# Designing an antibody Fv against a PepSY-type YPEB domain protein

The target is the peptidase propeptide and YPEB domain-containing protein from Alphaproteobacteria.

Target sequence: MTKDAPGIERAGPDFSVDAGLLADSFGITQAQVQQEMRAGGITSRCEAGVDEDAGRWRLTFHRGERAVRFIVDDAGQVLTRVSFPIRTA

Starting Fv, numbered sequentially along each chain: VH: QVQLVQSGAEVKKPGSSVKVSCKASGYTFTYHDINWVRQAPGQGLEYLGIIDPFLGVTNYNEKFKGRVTITADKSTSTAYMELSSLRSEDTAVYYCARDQSEIDDDRDGIDVWGQGTMVTVSS VL: DVVMTQSPLSLPVTLGQPASISCRSSQSLDDSDGNTYLYWFQQRPGQSPRRLIYQASNRASGVPDRFSGSGSGTDFTLKISRVEAEDVGVYYCMQEDYSSATFGQGTKLEIK

Predicted starting complex, target first:
């Protein structure tokens, strides 16, 4: 069902994330994603699952006051995706 | 098919603790956050907190910080909420509720609620 | 904290007539992704809440088309075009962010 567009792939010990996937998630262009990743405006975090979640990973991307997170398998197949605003008090 | 089944009603004395369970079925437990919400008799909904079962990370409504503890057991697909130092004003129905995290956006937000657990605090 | 304010808190309605419920937030619920993180729930007497509207204007699966949501920014409305007997209950708006949610006080809809 989601095999038509590559989004996230295993790259050795890490994952390679398609700029198009992040562009769609943040509502910006792919060029902006690449620029902001280089400049530190988009940050990422990769966290391994444990116990029943061994072999799965959570990838979290923060941009300004938004976050997008994924759970992926070892091959990078997206199993969940959610985005939320991060509201300051 | 997605279902959250909560533990049964409890009657507690002031100063004690209560632990409510929420058994999830019909989906992969660690893919969705679980919220806890309560409703005192005749009152509105009040948010208690949330757990990310994948990482075990919680966030609590500041009003209840220090008294509420939310946990999850991946092996049984069960979330728990424990409220300590109970007072009569803690008498309420306590709900667990799943947050939507799938790509299909017709499931966005809180999409499934448990049946509720009545907790009565009286002398 | 985001404060959610509903009005009216009590709404007696004649069967077959329209009903309108207002919800106001203390800060904008719009996001740069084009979504608006505002939700409506219905709680019938003696039941758990159920989702009616997600992201301000989208009806959840199984919700009759007489229910509609609208609004953006800080001002939102739930409308029922023709109130039916089964619509009796309390209606809540809710905002949600990454780690928390806040509910309005609720609007009790009754048949008059």
């Amino acid at each position: 069902m989601t095999k038509d567009a590559p989004g996230i792939e295993r790259a050795g010990p890490d994952f390679s994330v398609d700029a198009g996937l992040l562009a769609d998630s943040f509502g910006i262009t792919q060029a902006q994603v690449q620029q902001e990743m280089r400049a530190g405006g988009i940050t990422s975090r990769c966290e391994a699952g444990v116990d029943e979640d061994a072999g799965r990973w959570r990838l979290t991307f923060h941009r300004g006051e938004r976050a997008v997170r994924f759970i992926v398998d070892d091959a990078g197949q997206v199993l969940t995706r959610v985005s939320f605003p991060i509201r300051t008090a | 098919q997605v279902q959250l089944v909560q533990s049964g009603a409890e009657v507690k004395k002031p100063g004690s603790s209560v632990k409510v369970s929420c058994k999830a079925s019909g989906y992969t437990f660690t893919y969705h956050d679980i919220n806890w919400v309560r409703q005192a008799p005749g009152q509105g909904l009040e948010y208690l907190g949330i757990i990310d079962p994948f990482l075990g990370v919680t966030n609590y409504n500041e009003k209840f910080k220090g008294r509420v503890t939310i946990t999850a057991d991946k092996s049984t697909s069960t979330a728990y909420m424990e409220l300590s130092s109970l007072r009569s004003e803690d008498t309420a129905v306590y709900y667990c509720a799943r947050d939507q995290s799938e790509i299909d956006d017709d499931r966005d937000g809180i999409d499934v609620w448990g049946q509720g657990t009545m907790v009565t605090v009286s002398s | 904290d985001v404060v959610m304010t509903q009005s009216p808190l009590s709404l007696p309605v004649t069967l077959g007539q329209p009903a309108s419920i207002s919800c106001r937030s203390s800060q904008s619920l719009d996001d740069s992704d084009g979504n608006t993180y505002l939700y409506w729930f219905q709680q019938r007497p003696g039941q758990s809440p159920r989702r009616l509207i997600y992201q301000a204007s989208n009806r959840a699966s199984g919700v009759p088309d007489r229910f509609s949501g609208s609004g953006s920014g800080t001002d939102f409305t739930l409308k029922i075009s023709r109130v039916e007997a089964e619509d009796v209950g309390v209606y809540y708006c809710m905002q949600e962010d990454y780690s928390s949610a806040t509910f309005g006080q609720g609007t009790k809809l009754e048949i008059k």

None of these binders has been made or tested, so every structure and binding effect is computed rather than measured.

## Heavy-chain loops and CDR-L3

Problem: VH Thr30 packs against and hydrogen-bonds to target Asp53, while the backbone of VL Glu96 bonds to target Arg87. Does VH T30S/VL E96R confer improved recognition?

Solution: Yes, predicted recognition improves, and this mutant becomes the reference, the design that new edits are made on and compared with. VH Ser30 keeps the hydrogen bond, the VH Ser75 backbone gains one to target Glu52, and VL Arg96 only grazes the target. Neither edit can be credited alone.

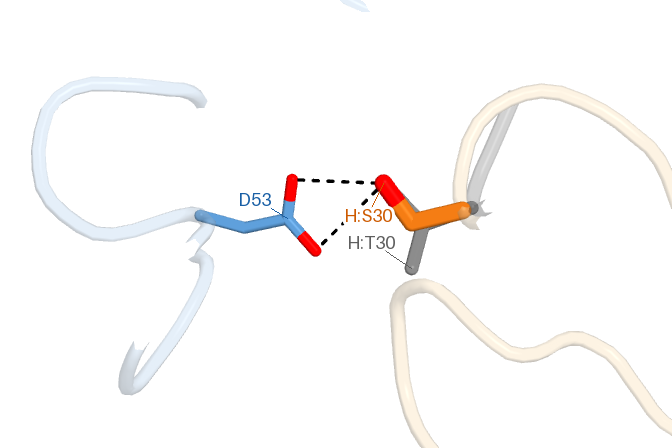
VH T30S beside target Asp53, with the old side chain gray, the new one orange and the target blue. Each close-up shows one of several predicted models, with close polar atoms joined by dashes; the text goes by what most predictions agree on, which may be fewer bonds.

Problem: VH Ser101 shares a backbone hydrogen bond with target Arg81. Is binding lost with VH S101N?

Solution: Yes, predicted binding declines, so the reference stands. The asparagine rests against target Val82, but the backbone bond disappears, a loss that probably outweighs the new packing.

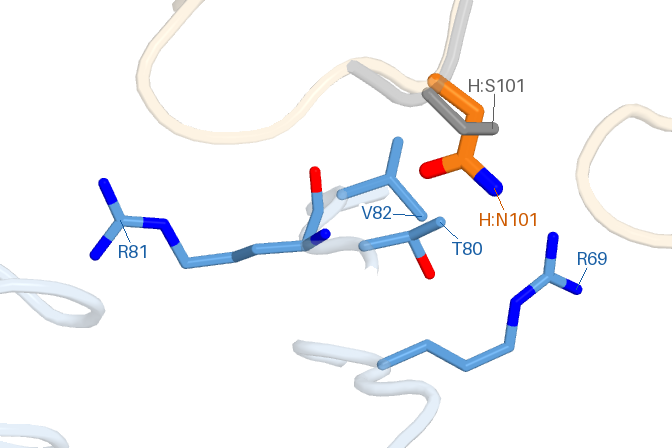
VH S101N near target Thr80, Arg81 and Val82.

Problem: VH Phe54 nestles among target Gly49, Asp53, Arg56, Trp57, Arg58 and Ile71, and VH Leu55 touches target Glu47 and Arg58. Tighter or looser binding after VH F54S/L55F?

Solution: Far looser, by prediction. The complex cannot be modelled reliably, so the new contacts are unknown. Serine probably cannot fill the space of an aromatic ring, though extra bulk at VH position 55 may also hurt.

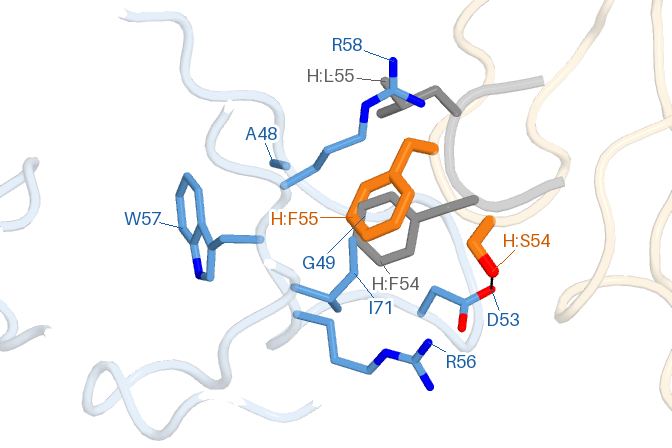
VH F54S/L55F with target Arg56, Trp57, Arg58 and Ile71.

Problem: VH Asp52 forms a salt bridge with target Arg58. What happens to binding when the binder carries VH D52E?

Solution: Binding is predicted to improve, and the mutant becomes the reference. VH Glu52 bridges both target Arg58 and Arg69 and lies against the latter. Its extra methylene probably lets the same negative charge reach both arginines. Elsewhere, VH Asp108 and VL Arg96 gain contact with target Phe84.

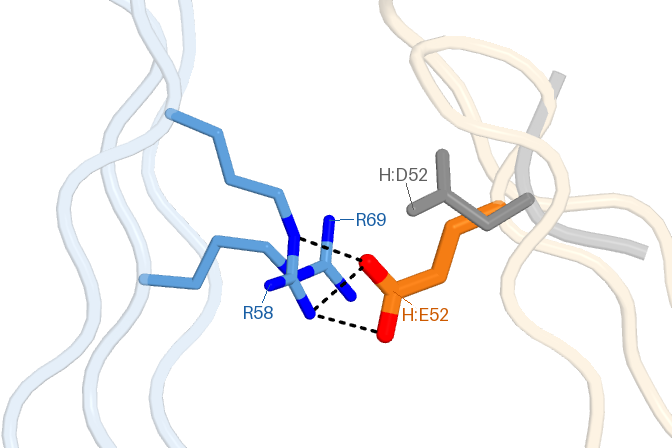
VH D52E with target Arg58 and Arg69.

## CDR-H3 and the light chain along the target's C-terminal stretch

Problem: VL Gln95 hydrogen-bonds to target Arg87, and VL Asp97 leans on the same arginine. Does VL Q95W/D97Y improve recognition?

Solution: No, predicted recognition worsens greatly. VL Tyr97 touches target Pro85 and Arg87, but VL Trp95 finds no lasting partner. Large rings probably serve this arginine less well than an amide and an acid do.

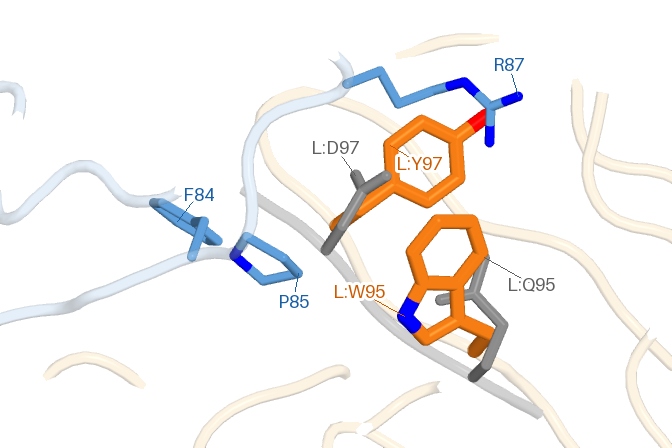
VL Q95W/D97Y near target Phe84, Pro85 and Arg87.

Problem: VL Tyr37 hydrogen-bonds to target Arg66 and covers target Phe84 and Pro85. VL Tyr98 touches target Ala67 and Phe84, bonds to target Arg69 and pairs backbones with target Pro85. Is binding lost with VL Y37G/Y98F?

Solution: Yes, predicted binding falls sharply, and no trustworthy bound structure emerges. Glycine removes a whole side chain and phenylalanine removes a hydroxyl, so either edit could be responsible.

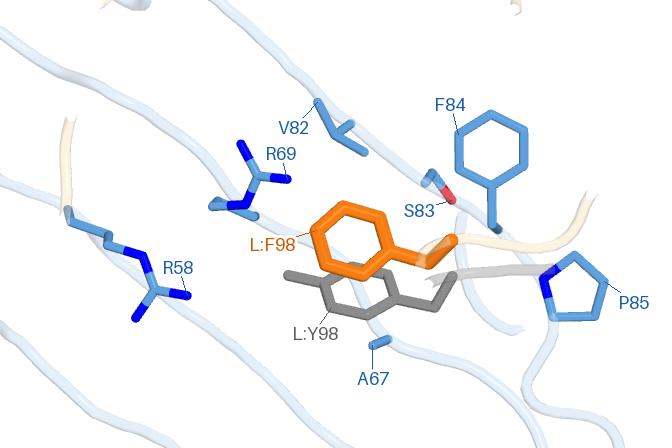
VL Y98F, overlaid on the reference pose, near target Ala67, Arg69, Phe84 and Pro85.

Problem: VH Asp108 contacts target Phe84, and the VL Ser28 backbone hydrogen-bonds to target Arg87. Tighter or looser binding after VH D108M/VL S28W?

Solution: Much looser in the prediction. The methionine makes no stable contact, the tryptophan merely brushes target Arg87, and VH Ser101 loses its backbone bond to target Arg81 as VH Glu102 gains one. The larger side chains may displace both loops.

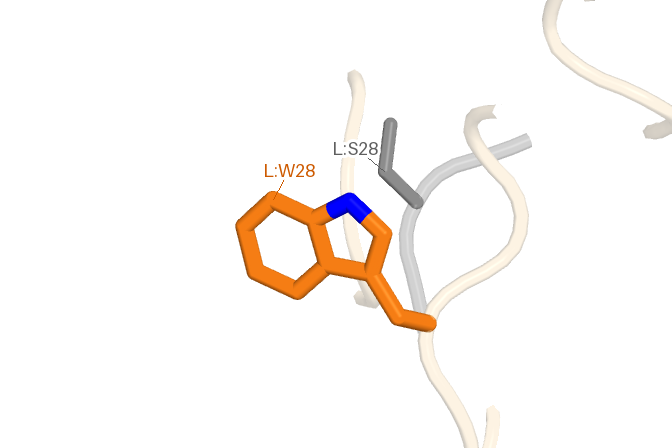
VL S28W, with no target residue near enough to draw.

Problem: VH Gln100 has no persistent target contact, while VH Ser101 pairs backbones with target Arg81. What happens to binding with VH Q100N/S101N?

Solution: Predicted binding improves greatly, making this the reference. VH Asn101 keeps the backbone bond and packs against target Thr80 and Val82, while VH Ile103 and VL Tyr98 extend their contacts. Since S101N alone fared worse, the shorter VH Asn100, still out of contact, may help the loop settle. VH D52E is now present too and could contribute.

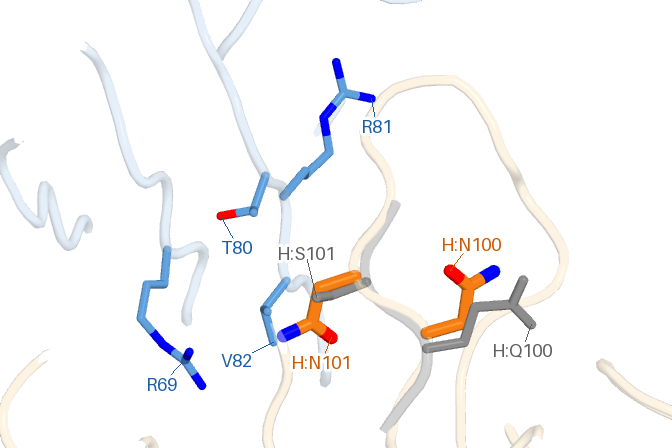
VH Q100N/S101N near target Thr80, Arg81 and Val82.

Problem: VH Ile103 lies against target Val78 and Arg81. VL Tyr98 now contacts target Ala67, Arg69, Val82, Phe84 and Pro85. Does VH I103E/VL Y98E confer improved recognition?

Solution: No, computed recognition is far worse. VH Glu103 retains the isoleucine's neighbours, but VL Glu98 loses target Ala67, Arg69 and Val82. Placing charges against partly nonpolar surfaces is probably costly at one or both sites.

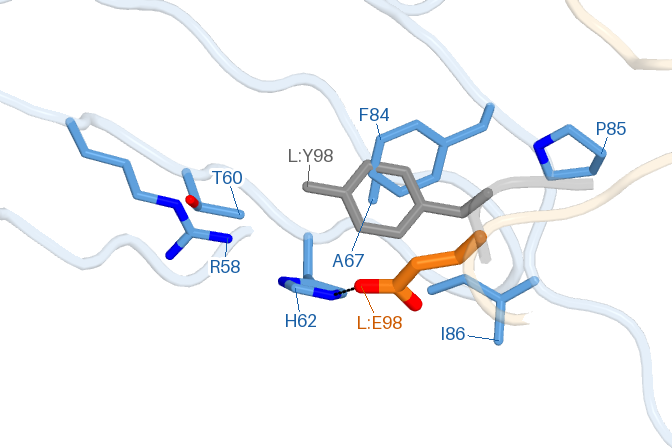
VL Y98E near target Phe84, Pro85 and Ile86.

## Around target Arg58, Arg87 and Arg66

Problem: VH Val57, in CDR-H2, only skims target Arg58. Is binding lost with VH V57D?

Solution: No, predicted binding is preserved, though the edit is not kept. The aspartate forms a salt bridge with target Arg58. That arginine already pairs with VH Glu52, so a second acid may do little more than repay the cost of shedding water.

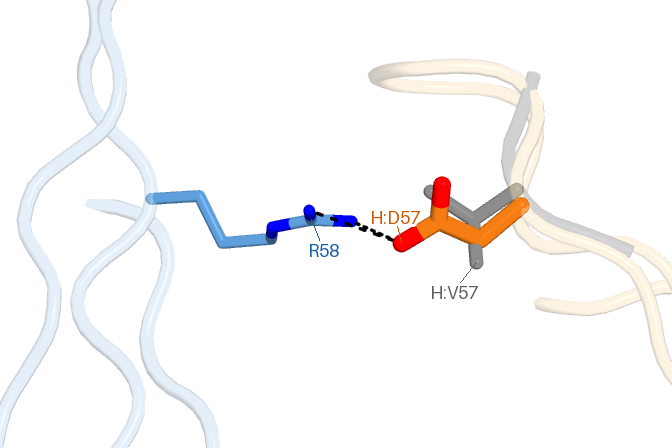
VH V57D beside target Arg58.

Problem: VL Leu29 grazes target Arg87. VL Arg96 now bonds to that residue through its backbone and touches target Phe84. Tighter or looser binding after VL L29P/R96P?

Solution: Looser, as modelled. VL Pro96 meets target Pro85 and VL Pro29 has no lasting contact, while the backbone bonds from VL positions 28 and 96 to target Arg87 vanish. Proline restricts backbone shape, which may distort these loops.

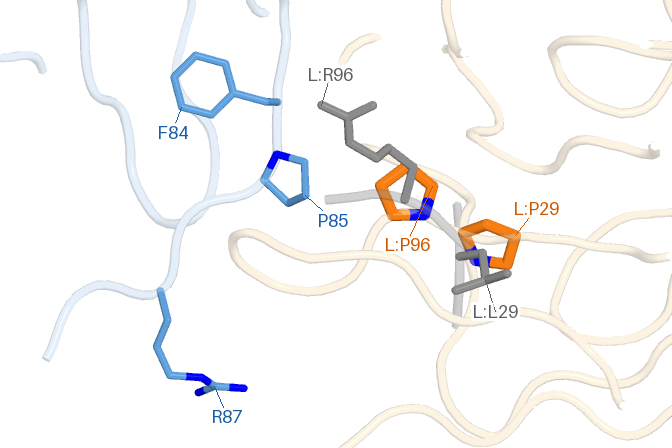
VL L29P/R96P near target Phe84, Pro85 and Arg87.

Problem: VL Ser32 lightly touches target Phe26, Gly27 and Arg66. What happens to binding when the binder carries VL S32F?

Solution: Binding is expected to stay about level, and the reference is unchanged. The ring packs against those residues and target Ser25, but VL Asp31 and Asp33 stop packing against target Arg66. The gains and losses may cancel.

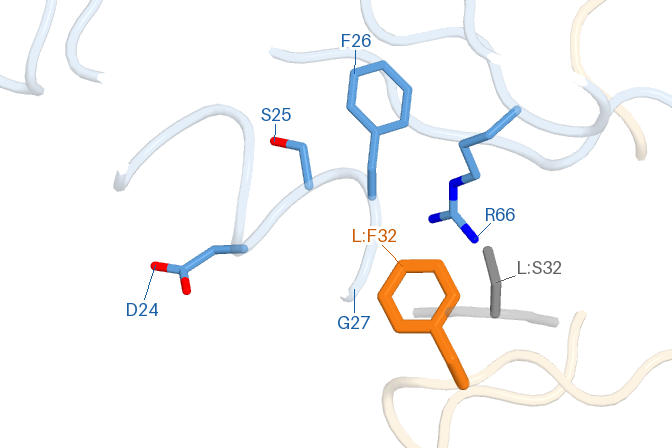
VL S32F near target Ser25, Phe26, Gly27 and Arg66.

## Side chains facing the target's strands

Problem: VL Tyr98 spans target Ala67, Arg69, Val82 and Phe84, with hydrogen bonds to target Arg69 and Pro85. Does VL Y98T improve recognition?

Solution: No, predicted recognition worsens. Threonine bonds to the backbone of target Phe84 and Pro85 but gives up the ring's packing and the bond to target Arg69. This single edit suggests that tyrosine's reach and broad surface matter here.

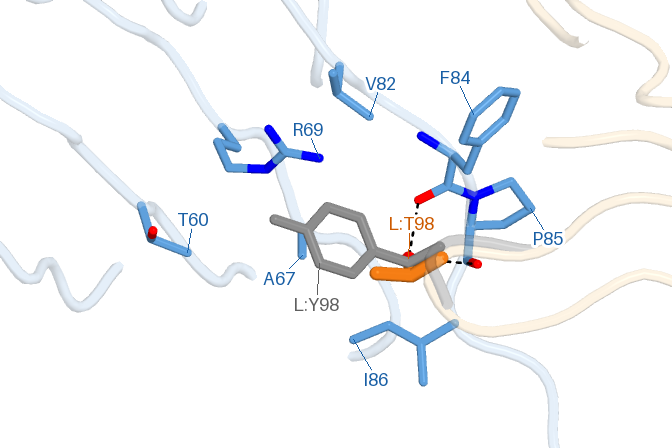
VL Y98T with target Ala67, Arg69, Val82, Phe84 and Pro85.

Problem: VH Tyr31 hydrogen-bonds to target Arg56 and fits against it and target Ile71, Leu79 and Thr80. Is binding lost with VH Y31W?

Solution: Yes, predicted binding drops steeply, and the binder cannot be placed with confidence. Tryptophan is wider and lacks the hydroxyl, so the site probably needs tyrosine's particular shape or bonding.

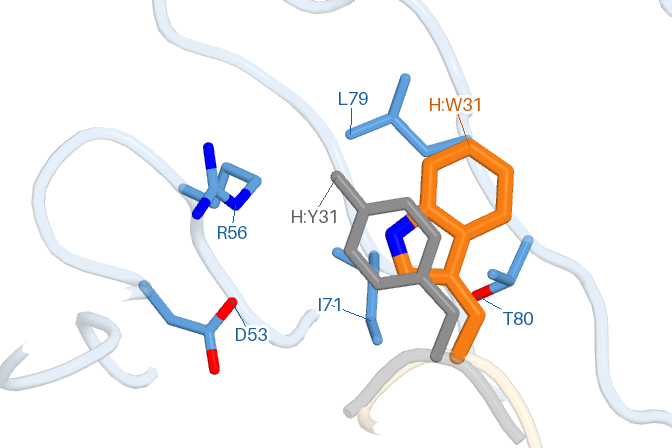
VH Y31W, overlaid on the reference pose, with target Arg56, Ile71, Leu79 and Thr80.

Problem: VH Ile103 rests on target Val78 and Arg81. Tighter or looser binding after VH I103N?

Solution: Looser, by prediction. The asparagine bonds to the backbone of target Val78, and VH Asp106 gains a salt bridge with target Arg81. These polar gains apparently fail to replace the isoleucine's nonpolar packing.

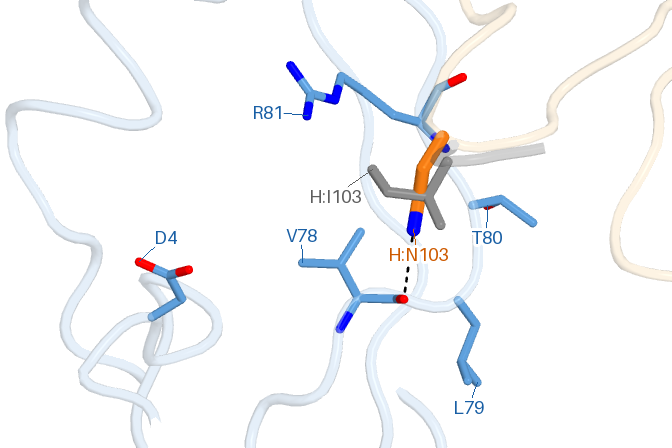
VH I103N near target Val78, Leu79, Thr80 and Arg81.

Problem: VH Glu52 bridges target Arg58 and Arg69, whereas VH Asp106 has no regular target partner. What happens to binding with VH E52L/D106N?

Solution: Binding is predicted to deteriorate severely. Leucine still touches target Arg69, but both salt bridges are gone, and VL Tyr98 loses some packing. The missing charge at VH position 52 is the likeliest cause, although the edits are not tested separately.

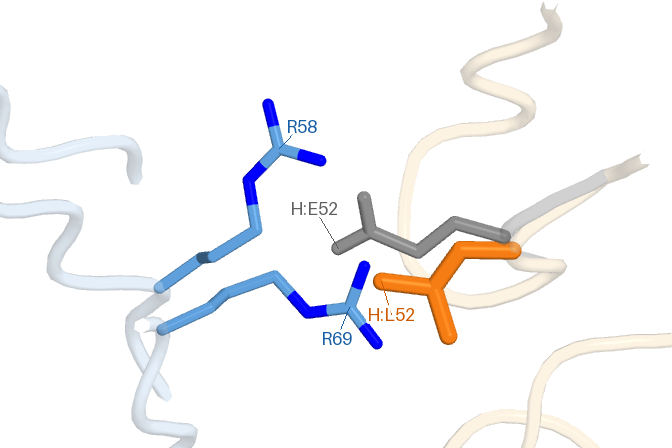
VH E52L with target Arg58 and Arg69.

## Light-chain loops at target Arg87

Problem: VL Arg96 touches target Phe84 and bonds through its backbone to target Arg87, which VL Asp97 also contacts. Does VL R96K/D97L confer improved recognition?

Solution: No, modelled recognition worsens. VL Lys96 only brushes target Pro85, VL Leu97 engages target Arg66, and VL Ser28 loses its bond to target Arg87. Releasing that arginine probably costs more than the new contacts return.

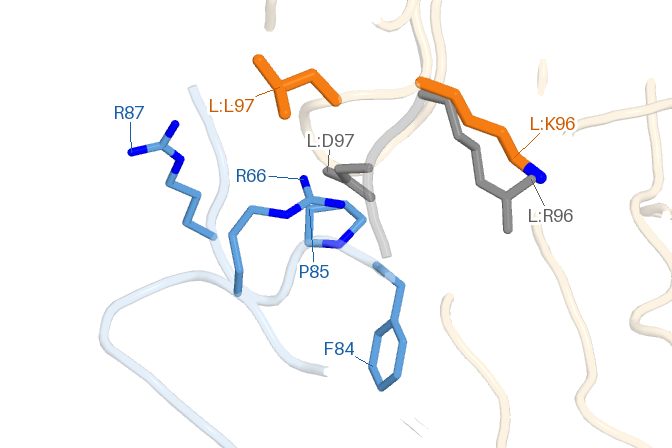
VL R96K/D97L near target Arg66, Phe84, Pro85 and Arg87.

Problem: VL Ser28 holds target Arg87 by a backbone hydrogen bond. Is binding lost with VL S28E?

Solution: Yes, predicted binding declines sharply. Despite its opposite charge, the glutamate hardly meets target Arg87. The backbone bond is lost, as are the bonds from VL Tyr37 to target Arg66 and from VL Tyr98 to target Arg69. A small residue here may be needed to seat the light chain.

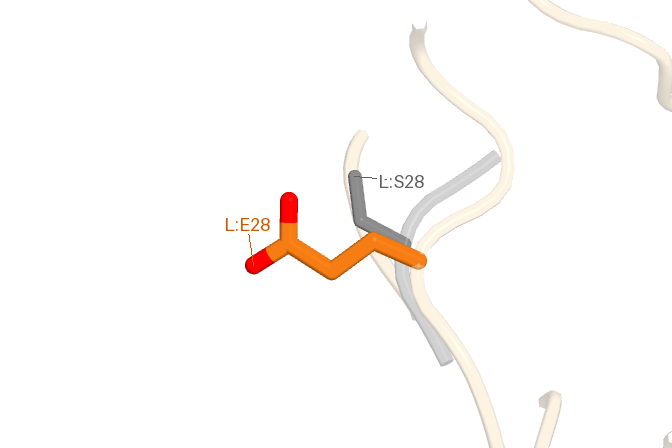
VL S28E, with no target residue within drawing distance.

## The whole interface

The best design carries VH T30S/D52E/Q100N/S101N and VL E96R, and is predicted to bind far better than the starting Fv.

Its sequence: VH: QVQLVQSGAEVKKPGSSVKVSCKASGYTFSYHDINWVRQAPGQGLEYLGIIEPFLGVTNYNEKFKGRVTITADKSTSTAYMELSSLRSEDTAVYYCARDNNEIDDDRDGIDVWGQGTMVTVSS VL: DVVMTQSPLSLPVTLGQPASISCRSSQSLDDSDGNTYLYWFQQRPGQSPRRLIYQASNRASGVPDRFSGSGSGTDFTLKISRVEAEDVGVYYCMQRDYSSATFGQGTKLEIK

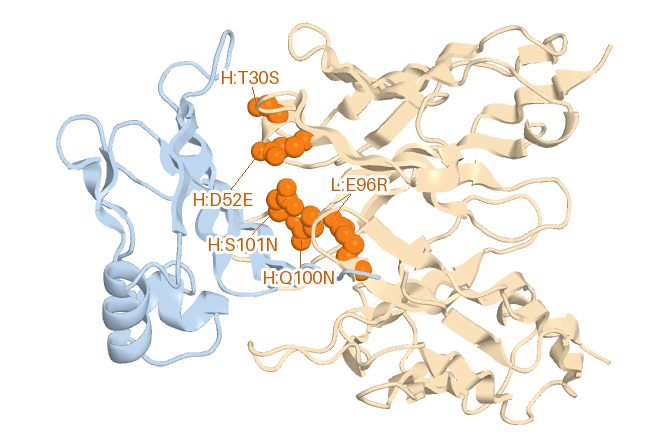
The final complex, with the target pale blue, the binder pale orange and the side chains that differ from the start as orange spheres.

On the heavy chain, the predictions favor a glutamate at VH position 52 to reach both target Arg58 and Arg69, together with the rings of VH Tyr31 and Phe54 around target Arg56 and Ile71. They favor nonpolar isoleucine at VH position 103, and asparagines together at VH positions 100 and 101 with the backbone bond to target Arg81 intact.

On the light chain, they favor VL Tyr98 stretching from target Arg69 to Phe84, and a small serine at VL position 28 beside target Arg87. VL Tyr37, Gln95, Arg96 and Asp97 also appear worth keeping, although their evidence, like that for VH Ser30 and Phe54, comes from paired edits.

The predictions argue against resizing the central aromatic residues, removing the acid at VH position 52, and adding bulk or prolines around target Arg87. Extra contacts from VH position 57 or VL position 32 bring no predicted gain, so preserving the existing packing and backbone hydrogen bonds comes first.